The target is a nuclease SNase-like protein from an unclassified member of the Caudoviricetes, the tailed phages, and the sequence shown may be only one domain of it. Staphylococcal nuclease, the namesake of this family, cuts DNA and RNA.

Target sequence: MKIRTSLSILLLSSSVAYADPKVSEVDKMTHVPSWKILRVVDGDTVKVILPESPDIPAQLREMSIRIYGVDTPEKGGRAKCAQEAALGRKSTQFAKDIVDPSSAQIYVLQHDKFGGRVDGDIVVNGVPLSKILIDNGLAHEYYGDTKKSWCD

The site considered here combines strand residues (Glu62, Met63, Val108 to His111, Val118) with loops (Thr30 to Trp35, Leu50 to Gln59, Leu60, Lys113 to Gly116). It is largely nonpolar, with prolines, valines, leucines and a tryptophan, but Asp55, Glu62, His111 and Lys113 add charge or polarity, and the loops expose backbone that can hydrogen-bond.

The binder is a minibinder of 63 residues, built mainly from two helices.

Starting binder sequence: EEEEEEEEEDEEKMKRLRMLIKRLIFEVMVSAEGEDDDEDAEELIKMLIVAVKMLKKLMKRMQ

Backbone model:
């Protein structure tokens, strides 16, 4: 007895075709080629430093880039379950592995309300980190609405 | 006791001033990357210079 393929098509069409395809917001951001990547902090956070400037010490030029449009799982004690913590560690290590500070490109959108955090993205070999993380199941799309759970 | 409270107020003031300076640096540097030469950038630079001078003065007082 053979199972008809028509049932498989119904399941696929409901989950994929009607989410807006997310183009990275990088086209709306400012490329900042003179800024340098210092290190990846976790899956959605990268520390950078702005260009040297007279009378401004390095401490004041360090900023955190929060990857815009994504939410990654918590890796520490704020994780709501063991699955989230494991995915958070995986997301962090993955971002550290693929972001090469010498070649990745920094894009910035806006400074947050408080100091030292900037919404932006990191482009790795022409592909935004936000897209890479989502495509690998290491981030959910997030634009300030409801965060999706990482726990079953 | 009063000296400890004054030091805590100075530390908070310094923290807020650093955050303001970082915001101003961001705004100035983003303007420079866009190659836009407008009057708002000059005002931001003036504010940045004043804020950095204030931070340096506060840091010396806390030595």
């Amino acid at each position: 007895m053979k199972i008809r393929t028509s049932l498989s098509i119904l399941l696929l069409s409901s989950s994929v075709a009607y989410a807006d395809p997310k183009v990275s917001e990088v086209d709306k951001m400012t490329h900042v080629p003179s800024w340098k990547i210092l290190r990846v902090v976790d899956g959605d956070t990268v520390k950078v430093i702005l260009p040297e400037s007279p009378d401004i010490p390095a401490q004041l030029r360090e900023m955190s880039i929060r990857i815009y449009g994504v939410d990654t799982p918590e890796k520490g004690g704020r994780a709501k379950c063991a699955q989230e913590a494991a995915l958070g560690r995986k997301s962090t290590q993955f971002a550290k592995d693929i972001v090469d500070p010498s070649s990745a490109q920094i894009y910035v959108l806006q400074h947050d309300k408080f100091g030292g955090r900037v919404d932006g993205d990191i482009v790795v070999n022409g592909v935004p980190l936000s897209k890479i993380l989502i495509d690998n199941g290491l981030a959910h799309e997030y634009y300030g609405d409801t965060k999706k759970s990482w726990c079953d | 006791e009063e000296e400890e409270e004054e030091e805590e107020e100075d530390e908070e003031k310094m923290k807020r001033l650093r955050m303001l300076i970082k915001r101003l640096i961001f705004e100035v540097m983003v303007s420079a990357e866009g190659e836009d030469d407008d009057e708002d950038a000059e005002e931001l630079i003036k504010m940045l210079i004043v804020a950095v001078k204030m931070l340096k003065k506060l840091m010396k007082r806390m030595q």

Structures and outcomes alike are computed: the effect on binding is predicted by scoring interfaces that a model has generated, and nothing here is measured. Every mutation is in the binder. Each variant is compared with the template, the best design so far, and replaces it only by ranking better. The starting design, which is the first template, has no confidently modelled placement on the target, so its contacts cannot be listed.

What happens when helix 1 of the template takes K22H, R23F and E33L together? The old Lys22, Arg23 and Glu33 have no reliable contacts to lose. The variant ranks worse, and the template stays. The model still finds no dependable placement, so the contacts cannot explain the result. Swapping charged side chains for an aromatic or aliphatic one is not enough here.

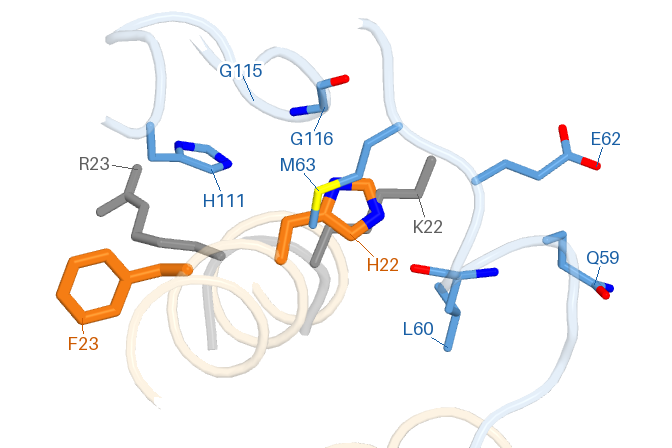
The binder mutations K22H and R23F near target residues Gln59, Leu60, His111 and Gly115, with old side chains in gray, new ones in orange and target residues in blue. Dashes in these pictures mark polar contacts in a single prediction; the description keeps to bonds found in a majority of the models.

Suppose the same template instead receives R18E and K22Q in helix 1 and L55Y in helix 2. Again, the old residues have no trustworthy contacts. How does it fare? The predicted effect is positive, and this variant becomes the template. A confident interface now appears: Glu18 packs on target Leu60, Gln22 packs on Leu60 and Gly115 while hydrogen-bonding to the backbone of Gly116, and Tyr55 packs on Pro57 and Leu60. Tyrosine's broad ring probably suits this nonpolar patch, though the three mutations cannot be separated.

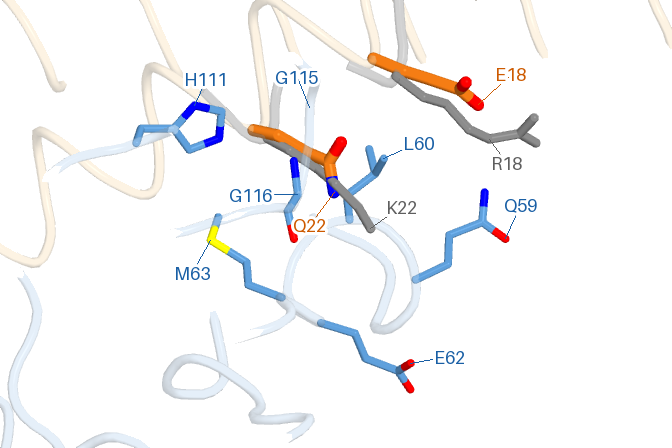
The binder mutations K22Q and R18E beside target residues Leu60, Met63, Gly115 and Gly116.

Can those positions take other side chains? The next variant carries E18Y, Q22N, E33I and Y55N. In the template, Glu18, Gln22 and Tyr55 make the contacts just described, while Glu33 packs on target Val32 and hydrogen-bonds to Ser34. The combination is predicted to be strongly deleterious, and the template is kept. No confident placement survives, so no new contacts can be read. Asparagine is shorter than glutamine and lacks tyrosine's ring, which may contribute at positions 22 and 55, but four changes arrive at once.

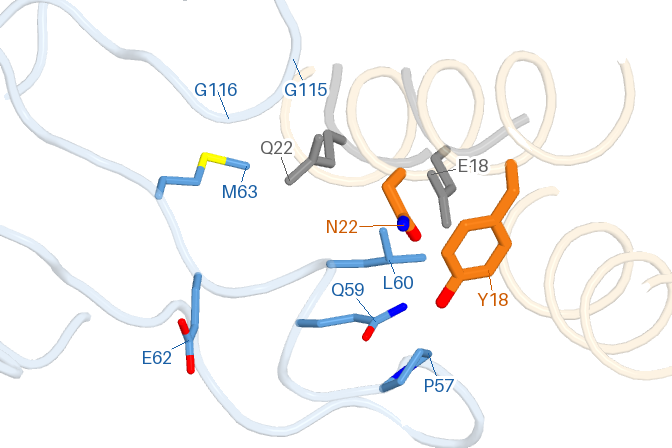
The binder mutations Q22N and E18Y, with the variant laid onto the earlier design's pose, near target residues Pro57, Leu60, Met63 and Gly116.

Is a bulky side chain needed at position 25? The mutation I25A tests this alone, shrinking a helix 1 residue that packs on target Leu50 and Ile56. The variant ranks better and becomes the template. Ala25 keeps only Ile56, yet Gln22 gains a hydrogen bond to the backbone of Leu60 and packing on Met63, while giving up Gly115. In helix 2, Val52 moves its packing from Ile56 to Pro57, and Lys56 loses a salt bridge with Asp55. The smaller side chain may relieve crowding and let its neighbors settle differently.

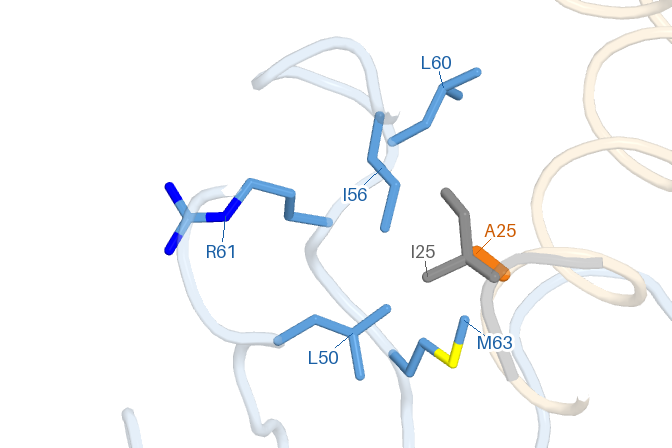
The binder mutation I25A near target residues Leu50, Ile56, Leu60, Arg61 and Met63.

What if helix 1 takes R23L, F26Y and E33D? Arg23 packs on target His111. Phe26 is buried among Trp35, Met63, Val108, Gln110, His111 and Val118. Glu33 packs on Val32 and hydrogen-bonds to Ser34. The predicted effect is strongly negative, so the template does not change. Leu23 adds Phe114 to its contacts, Asp33 keeps those of Glu33, and Tyr26 loses only Met63, but the whole pose shifts and Gln22 drops its hydrogen bond to the Leu60 backbone. Tyrosine's polar hydroxyl may fit poorly in Phe26's mostly nonpolar surroundings, though no single mutation can be blamed.

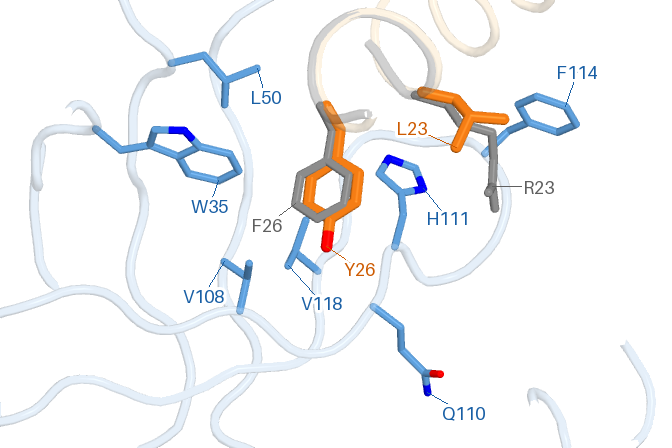
The binder mutations F26Y and R23L, with the old binder laid onto the new pose, near target residues Trp35, Val108, His111, Phe114 and Val118.

Would a plain aliphatic side chain do the work of Tyr55? In the template, this helix 2 residue packs on target Pro57 and Leu60 and hydrogen-bonds to Gln59; Y55L is the only mutation. This variant ranks worse, and the template remains. Leu55 makes only slight contact with Leu60, and Gln22 again loses its hydrogen bond to the Leu60 backbone. Leucine has neither an aromatic ring nor a hydroxyl, which probably accounts for much of the loss.

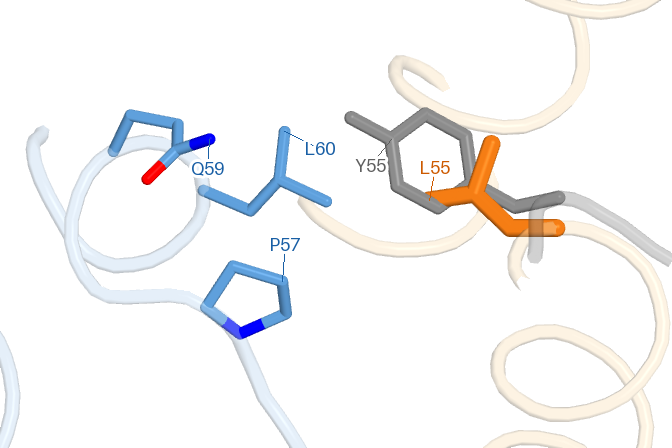
The binder mutation Y55L beside target residues Pro57, Gln59 and Leu60.

Does the positive charge at position 23 matter? R23Q removes it while leaving a long polar side chain; the old Arg23 packs on target His111. The mutation is predicted to be neutral, and the template stands. Gln23 still packs on His111, which suggests that this contact does not depend on charge.

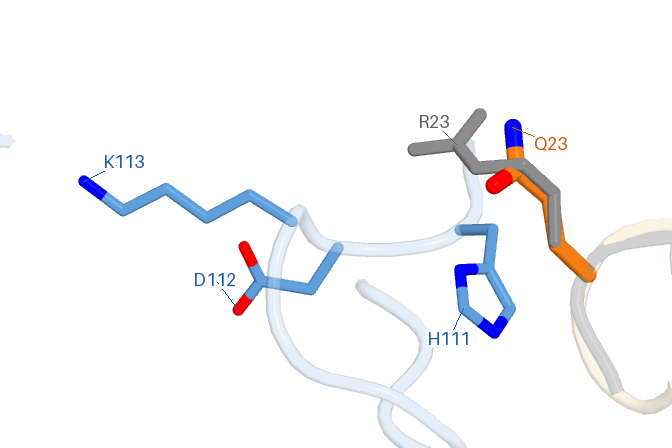
The binder mutation R23Q near target residues His111, Asp112 and Lys113.

Now consider two helix 2 mutations, V52T and K56R. Val52 packs on target Pro57, and Lys56 has no lasting contact. Does adding hydrogen-bonding capacity at 52 help, alongside a different basic side chain at 56? This pair is predicted to be beneficial and is carried forward as the template. Thr52 packs on Asp55 and Pro57 and hydrogen-bonds to the backbone of Asp55, while Arg56 hydrogen-bonds to the backbone of Pro54. Polar side chains probably suit this exposed loop backbone, but the two contributions cannot be told apart.

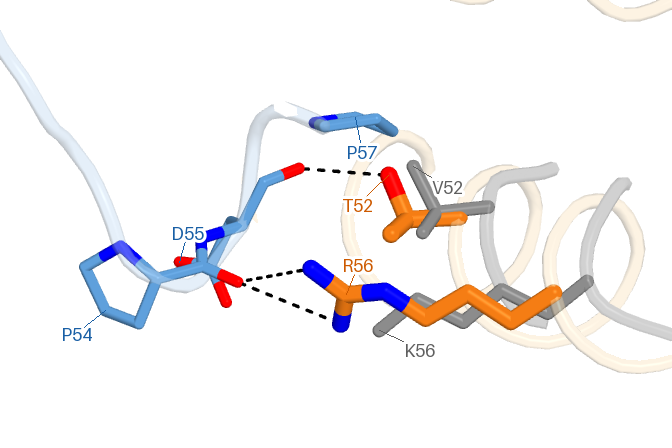
The binder mutations V52T and K56R near target residues Pro54, Asp55 and Pro57.

How does the template respond to M14Q, R23K and M29L in helix 1 plus I45R in helix 2? Met14 has no stable target contact, Arg23 packs on His111, Met29 packs on Trp35, Leu50, Pro51 and Ile56, and Ile45 just grazes Asp55. The variant ranks better and becomes the template. Even so, the contact list shrinks: Lys23 keeps His111, Leu29 gives up Ile56, Gln14 and Arg45 have no stable contact, and Glu33 loses its hydrogen bond to Ser34. The contacts do not explain the gain.

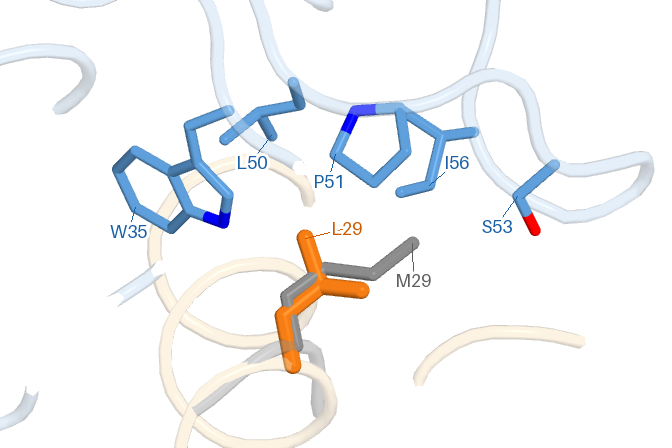
The binder mutation M29L near target residues Trp35, Leu50, Pro51, Ser53 and Ile56.

What follows from E18Q and E33N in helix 1 with L48Y and I49V in helix 2? Glu18 packs on target Leu60, Glu33 lightly touches the Thr30 to Ser34 loop, and Leu48 and Ile49 both pack on Asp55. The predicted effect is negative by a wide margin, so the template holds. The variant has no confident placement, leaving no new contacts to compare and no way to say which mutation does the harm.

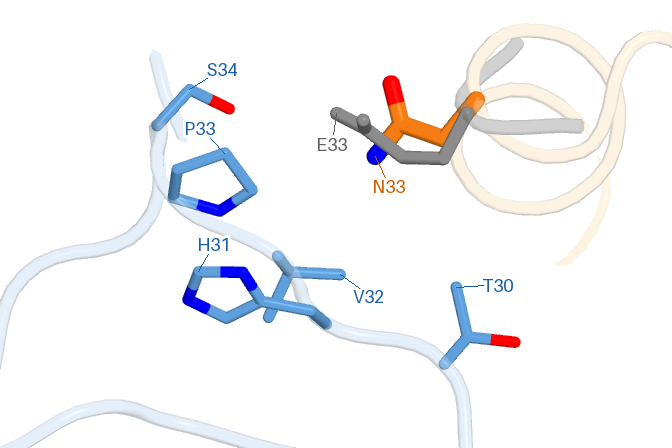
The binder mutation E33N, with the variant laid onto the earlier design's pose, near target residues Thr30, His31, Val32, Pro33 and Ser34.

Could a larger side chain at position 19 gain ground? M19F is paired with M59L. Met19 packs on target Gly115, and Met59 has no stable contact. Together they are predicted to be neutral, and the template is retained. Phe19 reaches His111, Lys113, Phe114 and Gly115, and Leu59 lightly meets Gln59. Extra contacts, then, need not bring a better predicted interface.

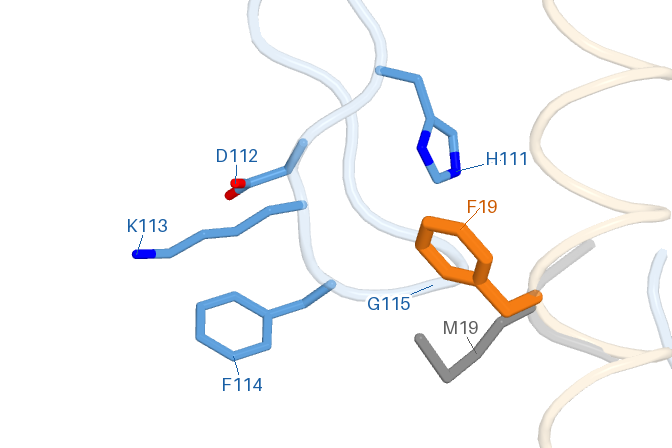
The binder mutation M19F near target residues His111, Lys113, Phe114 and Gly115.

Does the acidic start of helix 1 play a part? E4T replaces a charged residue that has no stable target contact. The variant ranks level with the template, which stays in place. Thr4 makes no stable contact either, so the lack of effect is unsurprising.

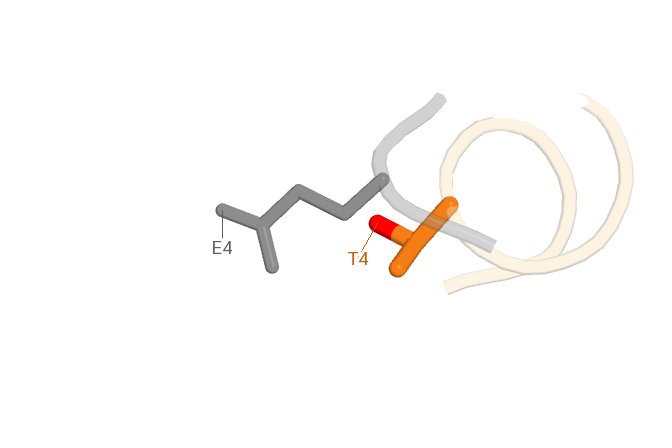
The binder mutation E4T, with no target residue close enough to be drawn.

What if three contact residues are trimmed or altered through F26V, I49G and Y55Q? Phe26 packs on target Trp35, Val108, Gln110, His111 and Val118; Ile49 packs on Asp55; Tyr55 packs on Pro57 and Leu60 and hydrogen-bonds to Gln59. The combination is predicted to be deleterious and is not adopted. Val26 keeps Trp35, His111 and Val118, Gly49 hardly meets Asp55, and Gln55 has only weak contact with Pro57 and Gln59, although Val30 gains Val108. Lost side-chain bulk and aromaticity probably weaken the packing, with the blame shared among three positions.

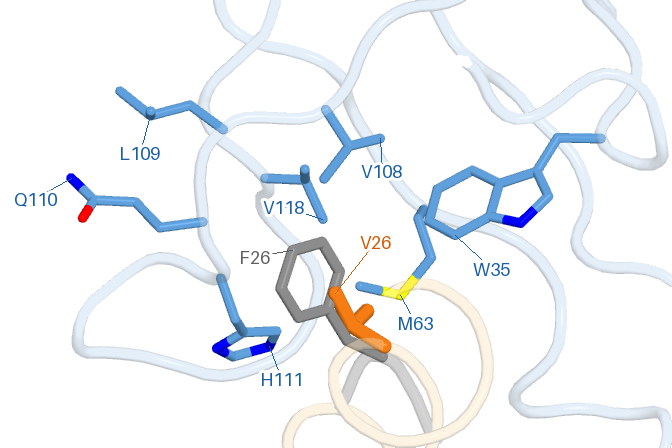
The binder mutation F26V near target residues Trp35, Val108, Gln110, His111 and Val118.

Does M19F behave differently in other company? Here it joins E2P and L44I. Met19 packs on target Gly115, while Glu2 and Leu44 have no stable contacts. The set ranks about even with the template, which is unchanged. Phe19 again packs on His111, Lys113, Phe114 and Gly115, and Pro2 and Ile44 remain without stable contacts. Once more, the wider aromatic contact brings no predicted advantage.

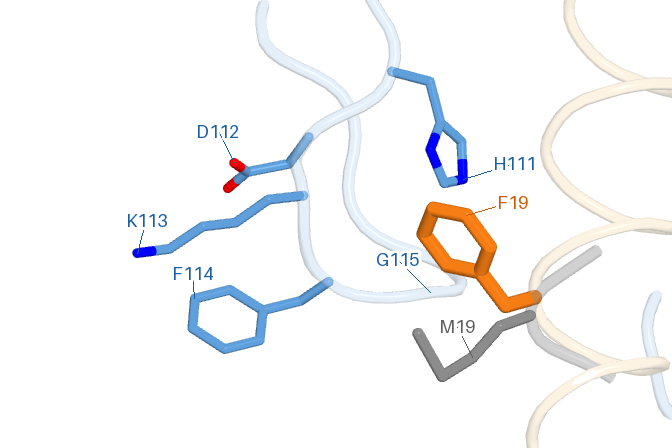
The binder mutation M19F, from the variant that also carries E2P and L44I, near target residues His111, Lys113, Phe114 and Gly115.

Can helix 1 accept more bulk through A25L and V30F, with K23N alongside? Lys23 packs on target His111, Ala25 on Ile56 and Val30 on Thr30. The variant ranks far worse, and the template is kept. Asn23 packs on and hydrogen-bonds to His111, Leu25 reaches Leu50, Ile56 and Arg61, and Phe30 meets Thr30, Val32 and Val108. Meanwhile, Leu29 loses Trp35, and Leu48 and Ile49 lose Asp55. The added bulk may push neighboring contacts out of place, though the mutations are not separated.

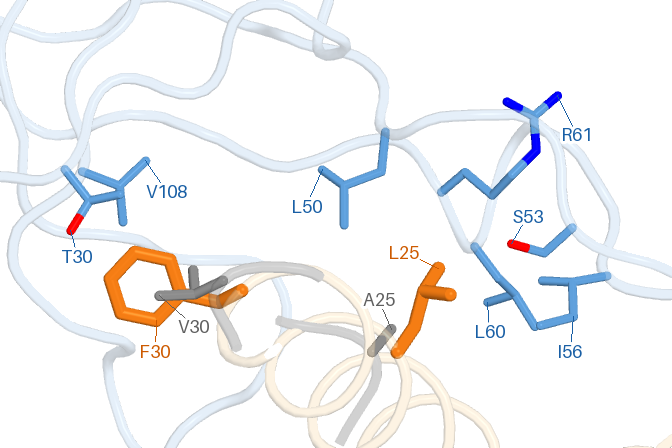
The binder mutations A25L and V30F near target residues Thr30, Leu50, Ile56, Arg61 and Val108.

Does reversing a charge near the start of helix 1 change anything? E8R swaps acidic for basic at a position where Glu8 has no stable target contact. The predicted effect is neutral, and the template stays. Arg8 finds no stable contact either, which fits a position away from the interface.

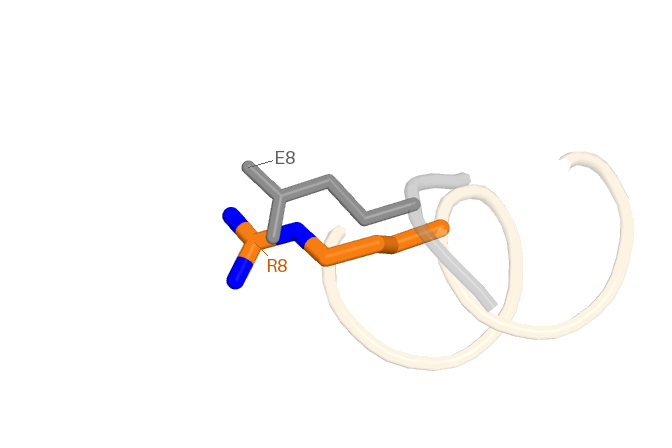
The binder mutation E8R, with no target residue close enough to be drawn.

The overall best is therefore the template formed by M14Q, R23K, M29L and I45R on top of the earlier gains. It ranks far better than the starting design, and its modelled interface is confident.

Final binder sequence: EEEEEEEEEDEEKQKRLEMLIQKLAFEVLVSAEGEDDDEDAEELRKMLIVATKMYRKLMKRMQ

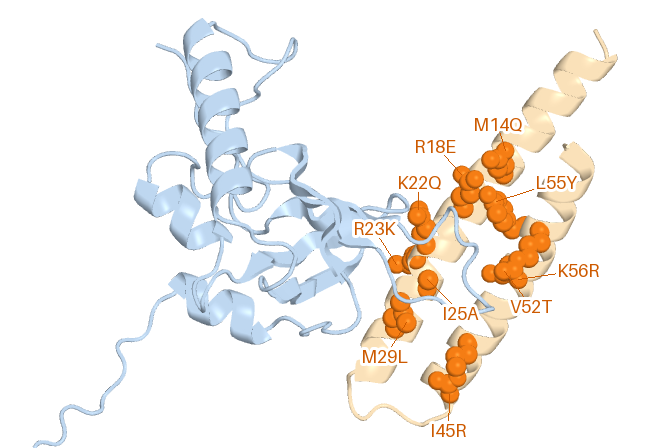
The whole final complex, with the target in pale blue, the binder in pale orange and the side chains that differ from the start as orange spheres.

What does this target want from a binder? The predictions favor a nonpolar core edged with polar side chains that reach loop backbone. Position 55 has the clearest lesson: tyrosine serves Pro57, Gln59 and Leu60, and leucine alone in its place is predicted to be worse. Position 25 favors something small, since alanine alone improves on isoleucine; leucine's return coincides with a large loss, but in mixed company. Phenylalanine at 26 fills the pocket around Trp35, Val108 and His111, and the variants with tyrosine or valine there both rank worse, each alongside other mutations.

Gln22, hydrogen-bonding to the backbone of Leu60, Glu62 and Gly116 in the final model, looks valuable, as do Thr52 and Arg56 at the Asp55 and Pro54 backbone, though none of these is tested alone. Leu29 supplies packing on Trp35, Leu50 and Pro51, and Leu48 and Ile49 pack on Asp55. Position 23 tolerates glutamine in place of arginine, and position 19 gains nothing evident from phenylalanine. Changes at 2, 4 and 8, far from stable contact, appear neutral.

What is best avoided, then, is losing the aromatic ring at 55, crowding position 25, or altering several contact residues at once. Nor should contacts simply be counted: some variants gain them without ranking better, and one ranks better while losing them.